# A minibinder against a Paraburkholderia DUF2622 domain

Target, a DUF2622 domain-containing protein from Paraburkholderia (possibly one domain of it): MSRFITRVELYGTPSRQDYDNLHAAMEVRGFARTIRGDNGTVYKLPTATYYGEGLLTPEQVRQQAANAAFSVWNSCAVFTCEAMDSSWSGLELA

Starting binder, 68 residues: MKNYAGMSFKELSKLSPEELEEAYEQAREAFEAFAGPGGENLKLEELTDEQWDIMFAYAFLRHLRKQQ

Computed backbone of the complex, before any changes:
Amino acid sequence: MSRFITRVELYGTPSRQDYDNLHAAMEVRGFARTIRGDNGTVYKLPTATYYGEGLLTPEQVRQQAANAAFSVWNSCAVFTCEAMDSSWSGLELA
Amino acid sequence: MKNYAGMSFKELSKLSPEELEEAYEQAREAFEAFAGPGGENLKLEELTDEQWDIMFAYAFLRHLRKQQ
Repeated sequence: MSRFITRVELYGTPSRQDYDNLHAAMEVRGFARTIRGDNGTVYKLPTATYYGEGLLTPEQVRQQAANAAFSVWNSCAVFTCEAMDSSWSGLELA
Repeated sequence: MKNYAGMSFKELSKLSPEELEEAYEQAREAFEAFAGPGGENLKLEELTDEQWDIMFAYAFLRHLRKQQ
């Protein structure tokens, strides 16, 4: 079970509602806006930063996050980290 | 040396190879200031928003650097 941190940047001039829609789309796909510390306390992640777990590669996680982000705003960057690995895309509208 | 702090992923992705190396070293130094060498003291749950930004900048620049 690997742990992943993903950040999404929406290009252009996204509104607060666009970020709210992003958060909802990400949550449907299992991306959380919080992280649990070793002491069990739950901490809020920064805006457009998400936590996920799975038996996945960073690229697989990035693809799921990109699918979620693109469903709301199709001009964005999606970057996913796991410790020593990473994956990135800078998606834009056609 | 330029100050690369606060640049978005889009801005960082457009840096020249020379600028990329400078940005990487700046981000690494900033990251290690709170997380220790190689991130040995890193606790994700304890980061401020600024430290999250620094961590993502460092990780992203490291990623771009590997693609050269």

The site is a strand surface carrying target residues I5, R7, E9 and F79, bordered by loops containing Y11, D38 and P46. The binder covers it with helix 3, while helix 1 lies near E9 and a connecting loop reaches I35. All structures and binding effects here are computed predictions, and none has been measured.

Each trial is compared with the parent sequence, the best design up to that point. Edited positions always belong to the binder.

## The strand face and its rim

Trial 1 makes S13->D and F60->L. Seemingly, the variant's predicted affinity is far lower than that of the parent sequence. S13 has no steady target contact, whereas F60 rests on target F79. The variant cannot be placed with confidence, so its contacts are unknown. Losing an aromatic partner for F79 is a plausible cause, but the new charge at 13 could also contribute.

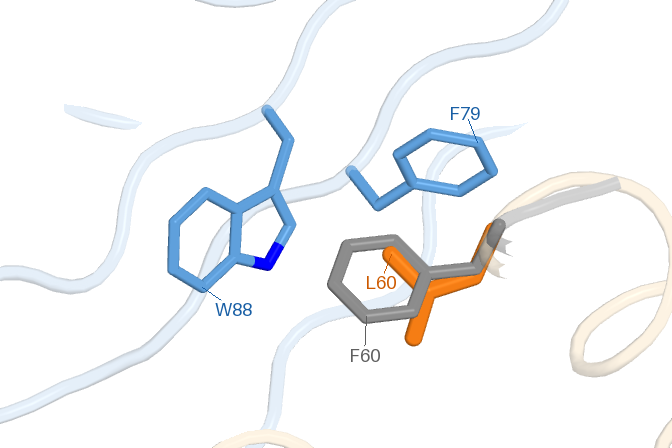
F60->L laid onto the parent's pose near target F79 and W88, with the old side chain gray, the new one orange and target residues blue. In every panel, a dashed line is a polar contact in that particular model; only those that persist from model to model count as bonds in the text.

When you put E45->M into the binder in trial 2, predicted affinity falls. E45 lies against target G37 and Y43, close to the like charge of D38. Removing that repulsion might seem helpful, yet the methionine variant has no reliable pose. This rim position may suit a polar side chain, though the contacts do not settle the matter.

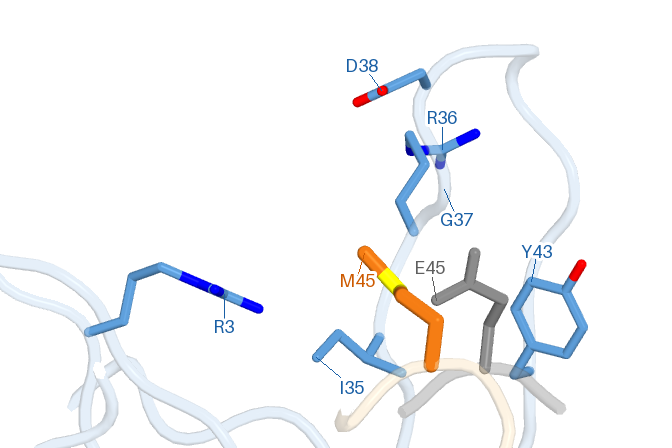
E45->M beside target G37, D38 and Y43.

Here is what S8->T and M55->F do in trial 3: they raise predicted affinity greatly. S8 only grazes target E9, while threonine, with its extra methyl group, packs against E9 and Y11. M55 has no lasting contact, while phenylalanine reaches target C81. Both edits appear to fill unused space, so neither can take sole credit. Both enter the parent sequence.

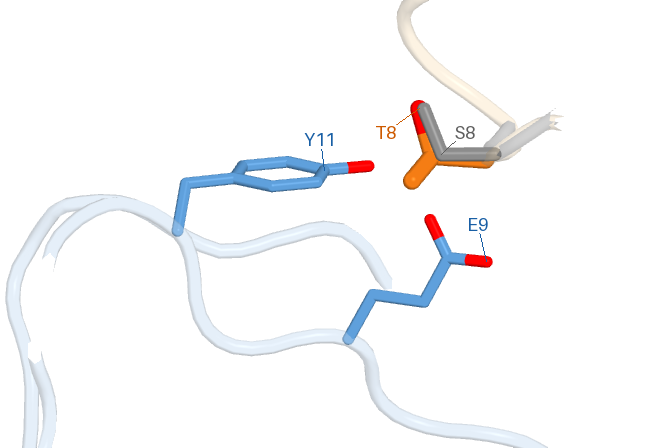
S8->T beside target E9 and Y11.

In trial 4, grafting K10->Y and F56->W onto the parent sequence loosens its predicted grip. K10 packs on target Y11, forms a backbone hydrogen bond with it and pairs with target E92; tyrosine merely brushes E9 and Y11. W56 keeps the contacts of F56 with target I5, T6, R7, T49 and F79, and adds a hydrogen bond to T49, which binder W52 now also touches. However, binder D49, D53 and F55 lose their contacts with target P46, R7 and C81, respectively. The larger ring may displace its neighbors, although the losses at position 10 could matter as much.

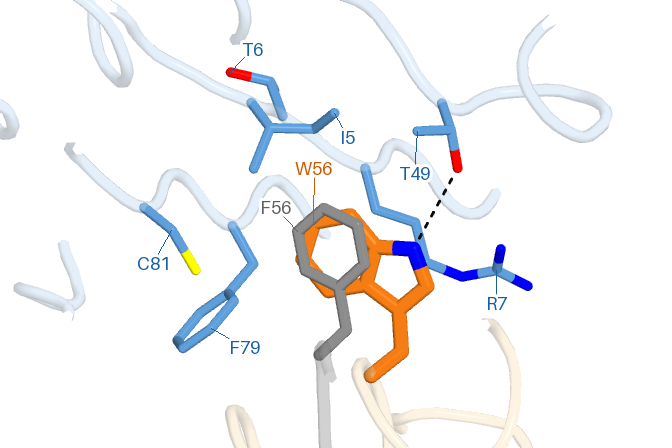
F56->W among target I5, T6, R7, T49, F79 and C81.

## Around target I5 and R7

Trial 5 makes L44->M, and the variant's predicted affinity is about the same as the parent's. Leucine sits on target I5 and I35. Methionine keeps both and extends to A83, while binder F55 picks up target W88. Added contacts need not bring added affinity, and L44 stays.

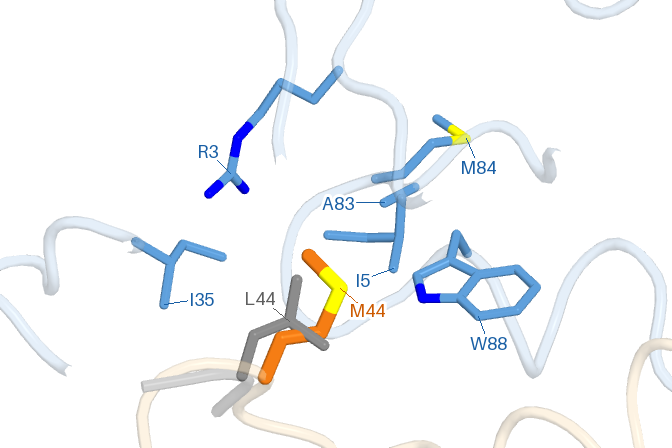
L44->M near target I5, I35 and A83.

When you put D53->A into the binder in trial 6, predicted affinity drops sharply. D53 forms a salt bridge with target R7, whereas alanine makes no steady contact. Binder D49 also loses target P46, and F56 loses target T6. The charge pair probably both attracts the target and helps seat helix 3.

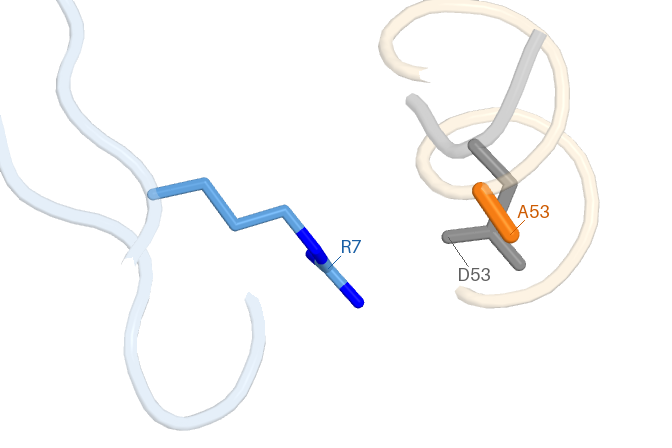
D53->A opposite target R7.

Here is what W52->F does in trial 7: it raises predicted affinity. The smaller ring keeps the same partners, target I5, L45 and P46, and binder F55 now packs on I5 as well. Phenylalanine may fit this hydrophobic patch more easily and leave its neighbor room to settle. The edit is carried forward.

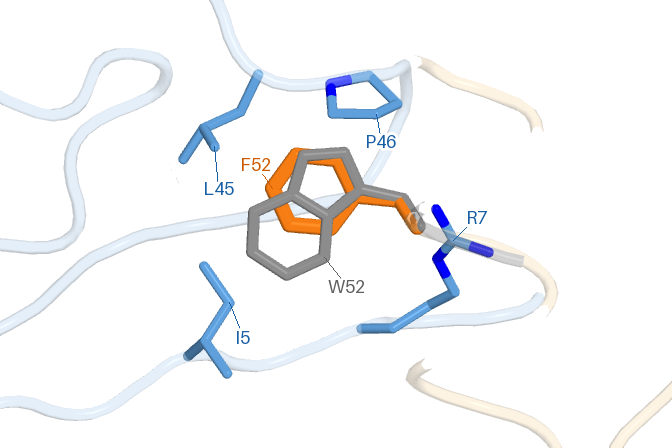
W52->F beside target I5, L45 and P46.

## Helix 3 over target F79

In trial 8, grafting F56->Y and F60->Y onto the parent sequence greatly weakens its predicted grip. F56 occupies the middle of the strand face, and F60 lies on target F79 and W88. No dependable pose emerges for the variant. Each tyrosine adds a hydroxyl that is costly to bury without a hydrogen-bond partner, which could explain the loss at either position.

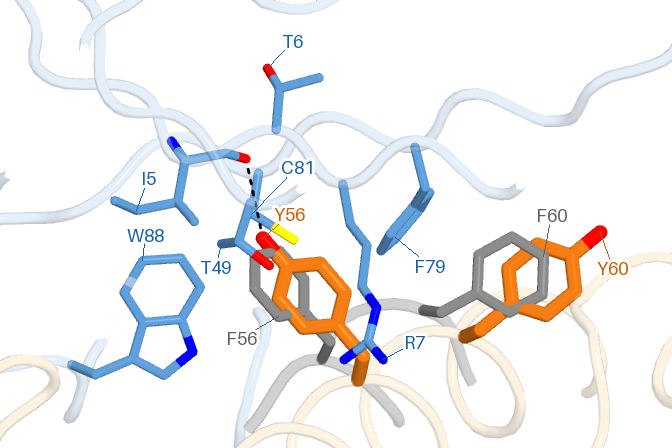
F56->Y and F60->Y with target I5, R7, T49, F79 and W88.

Trial 9 combines F60->I and H63->V, and the variant's predicted affinity is far below the parent's. F60 covers target F79 and W88, while H63 touches F79, S86 and S87 and hydrogen-bonds to S86. The variant's placement is uncertain. These β-branched side chains lack flat rings, favor helices only weakly and cannot supply that hydrogen bond, and any of these changes might be responsible.

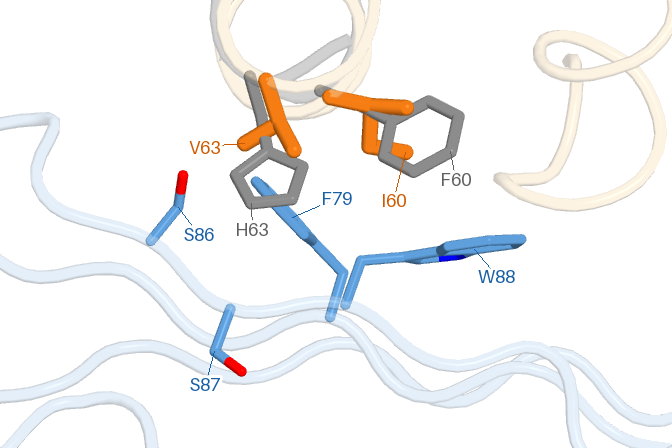
F60->I and H63->V laid onto the parent's pose near target F79, S86, S87 and W88.

## The borders of the site

When you put L44->F into the binder in trial 10, predicted affinity holds about level. Leucine here contacts target I5, and phenylalanine adds A83. As with methionine, the longer reach brings no clear benefit, suggesting that this position accepts several hydrophobic shapes. The parent keeps leucine.

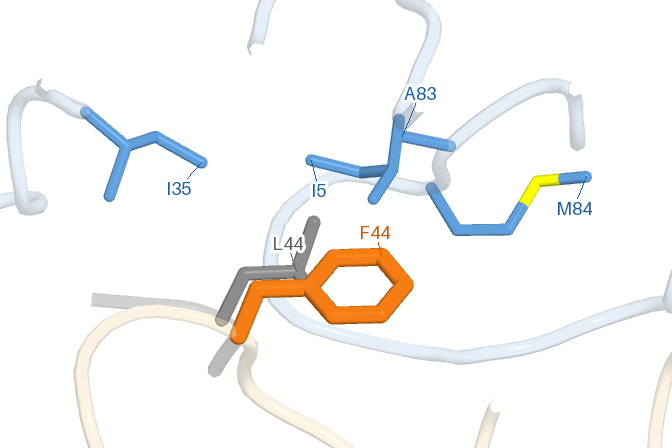
L44->F near target I5, I35 and A83.

Here is what D53->E and K66->R do in trial 11: they leave predicted affinity essentially unchanged. Glutamate preserves the salt bridge to target R7, and arginine, like the lysine before it, only skims target M84. Binder T8 loses its packing on target E9. Read beside the alanine result, this suggests that charge matters more than length at 53. Neither edit is kept.

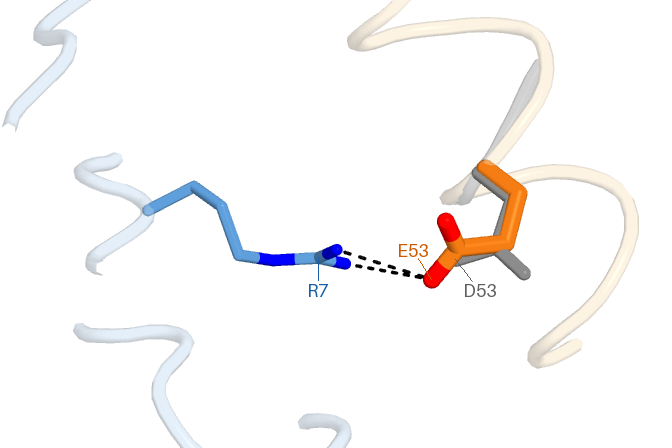
D53->E opposite target R7.

In trial 12, grafting A5->V and R62->K onto the parent sequence improves its predicted grip. Neither residue at position 5 touches the target steadily. R62 packs on target M84 and hydrogen-bonds to its backbone, while lysine gives up both interactions. The contacts do not explain the gain. Both edits join the parent sequence.

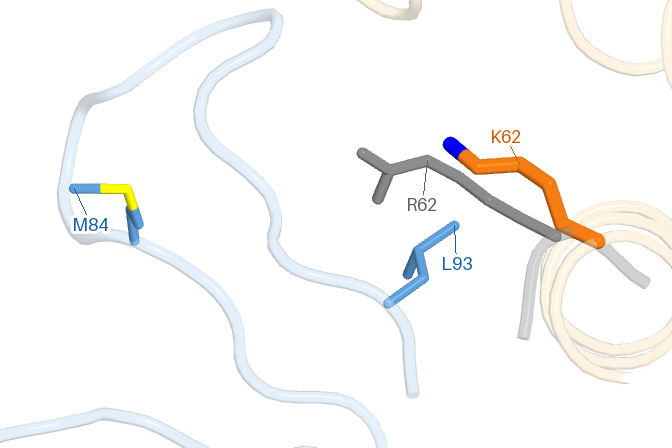
R62->K near target M84 and L93.

## Around target C81 and L91

Trial 13 makes F55->I and K66->Y. Seemingly, the variant's predicted affinity is much lower than the parent's. F55 spans target I5 and C81, but isoleucine hardly reaches I5, and neither residue at 66 has a steady contact. The binder shifts: its E45 gains a salt bridge to target R3, while T8 loses its packing on target Y11, K10 its backbone hydrogen bond to Y11, and F9 its contact with A77. Loss of the ring at 55 is the likelier cause, though the edits are not separated.

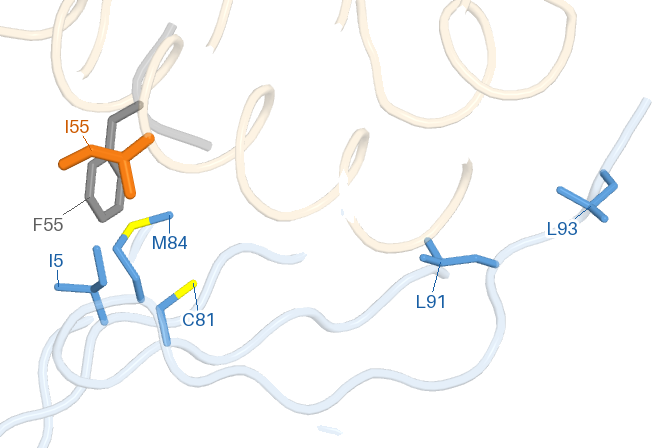
F55->I near target I5 and C81.

When you put L42->N and K62->Q into the binder in trial 14, predicted affinity falls steeply. L42 has only a glancing contact with target L91, and N42, K62 and Q62 make no steady ones. So small a change at the interface does not account for the result. Leucine might support the binder's own loop, or the charge at 62 might act at a distance.

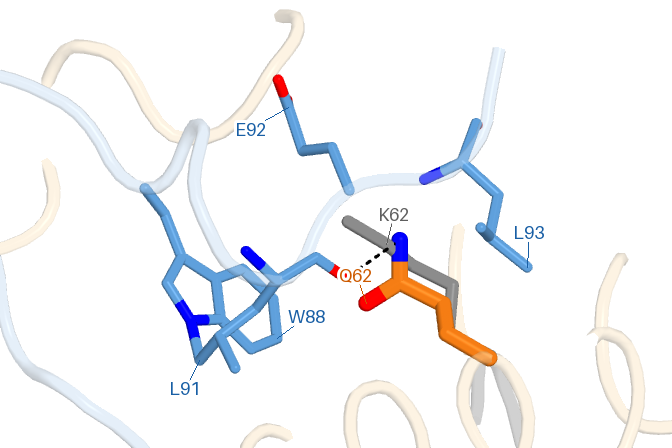
K62->Q near target W88, L91, E92 and L93.

Here is what E40->K and A59->K do in trial 15: they lower predicted affinity greatly. Position 40 stays clear of the target with either residue. A59 fits against target F79, while lysine contacts both F79 and C81. The pose moves, and binder T8 loses target E9 and Y11. A long, charged side chain may crowd this nonpolar spot, although the charge reversal at 40 could also play a part.

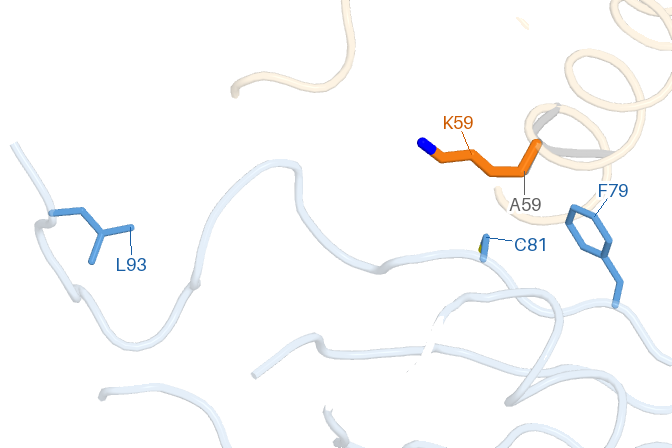
A59->K against target F79 and C81.

## Where helices 1 and 3 meet the strands

In trial 16, grafting F9->Y and F60->L onto the parent sequence severely loosens its predicted grip. F9 nestles among target R7, E9, A77 and F79, with a backbone hydrogen bond to E9, and F60 also packs on F79. The variant yields no trustworthy pose. A hydroxyl may fit poorly at 9, but F60->L also appears in trial 1, so tyrosine cannot be singled out.

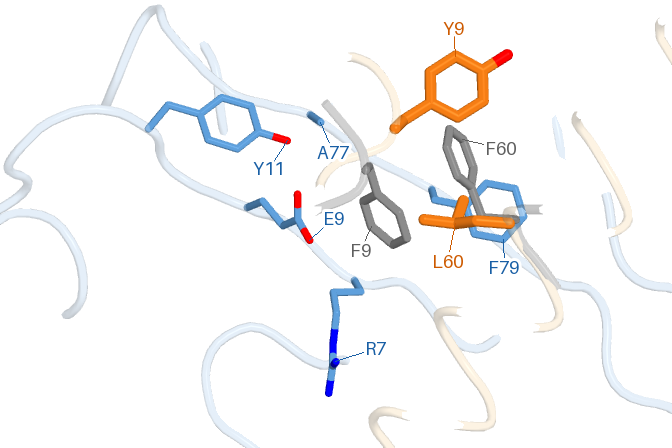
F9->Y and F60->L laid onto the parent's pose near target R7, E9, Y11, A77 and F79.

## The whole interface

The best design comes from trial 12 and carries A5->V, S8->T, W52->F, M55->F and R62->K. It is predicted to bind far better than the starting binder, with a confidently modelled interface.

Its sequence: MKNYVGMTFKELSKLSPEELEEAYEQAREAFEAFAGPGGENLKLEELTDEQFDIFFAYAFLKHLRKQQ

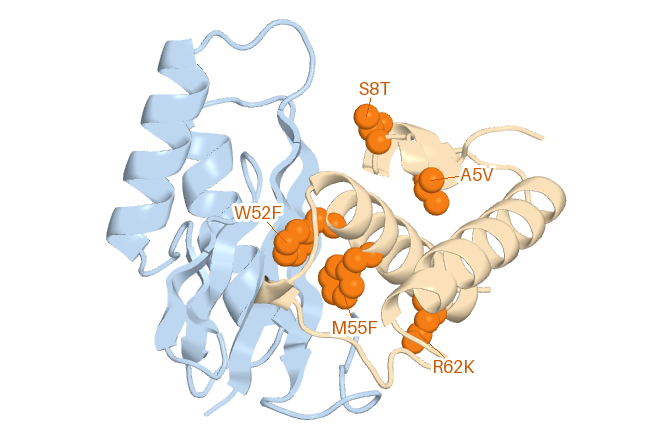
The final complex, with the target pale blue, the binder pale orange and side chains that differ from the start as orange spheres.

The predictions favor a cluster of phenylalanines at binder positions 9, 52, 55, 56 and 60, covering the target surface from P46 and I5 across to F79 and C81. Phenylalanine outperforms tryptophan at 52 on its own; evidence for the others comes from paired edits. Every variant replacing F60 fares far worse, though each carries a second change.

Around this cluster, the models favor an acidic residue at 53 for target R7, a small one at 59, and H63 beside F79. T8 and K10 hold the edge at target Y11, position 44 accepts leucine, methionine or phenylalanine, and glutamate is preferred to methionine at 45. V5, L42 and K62 are worth retaining, although their contacts do not show why.

The predictions argue against removing the charge at 53 and, less directly, against giving the central rings hydroxyls, extra bulk or aliphatic replacements, or crowding position 59. They give little reason to add a contact at the expense of those that already seat the binder.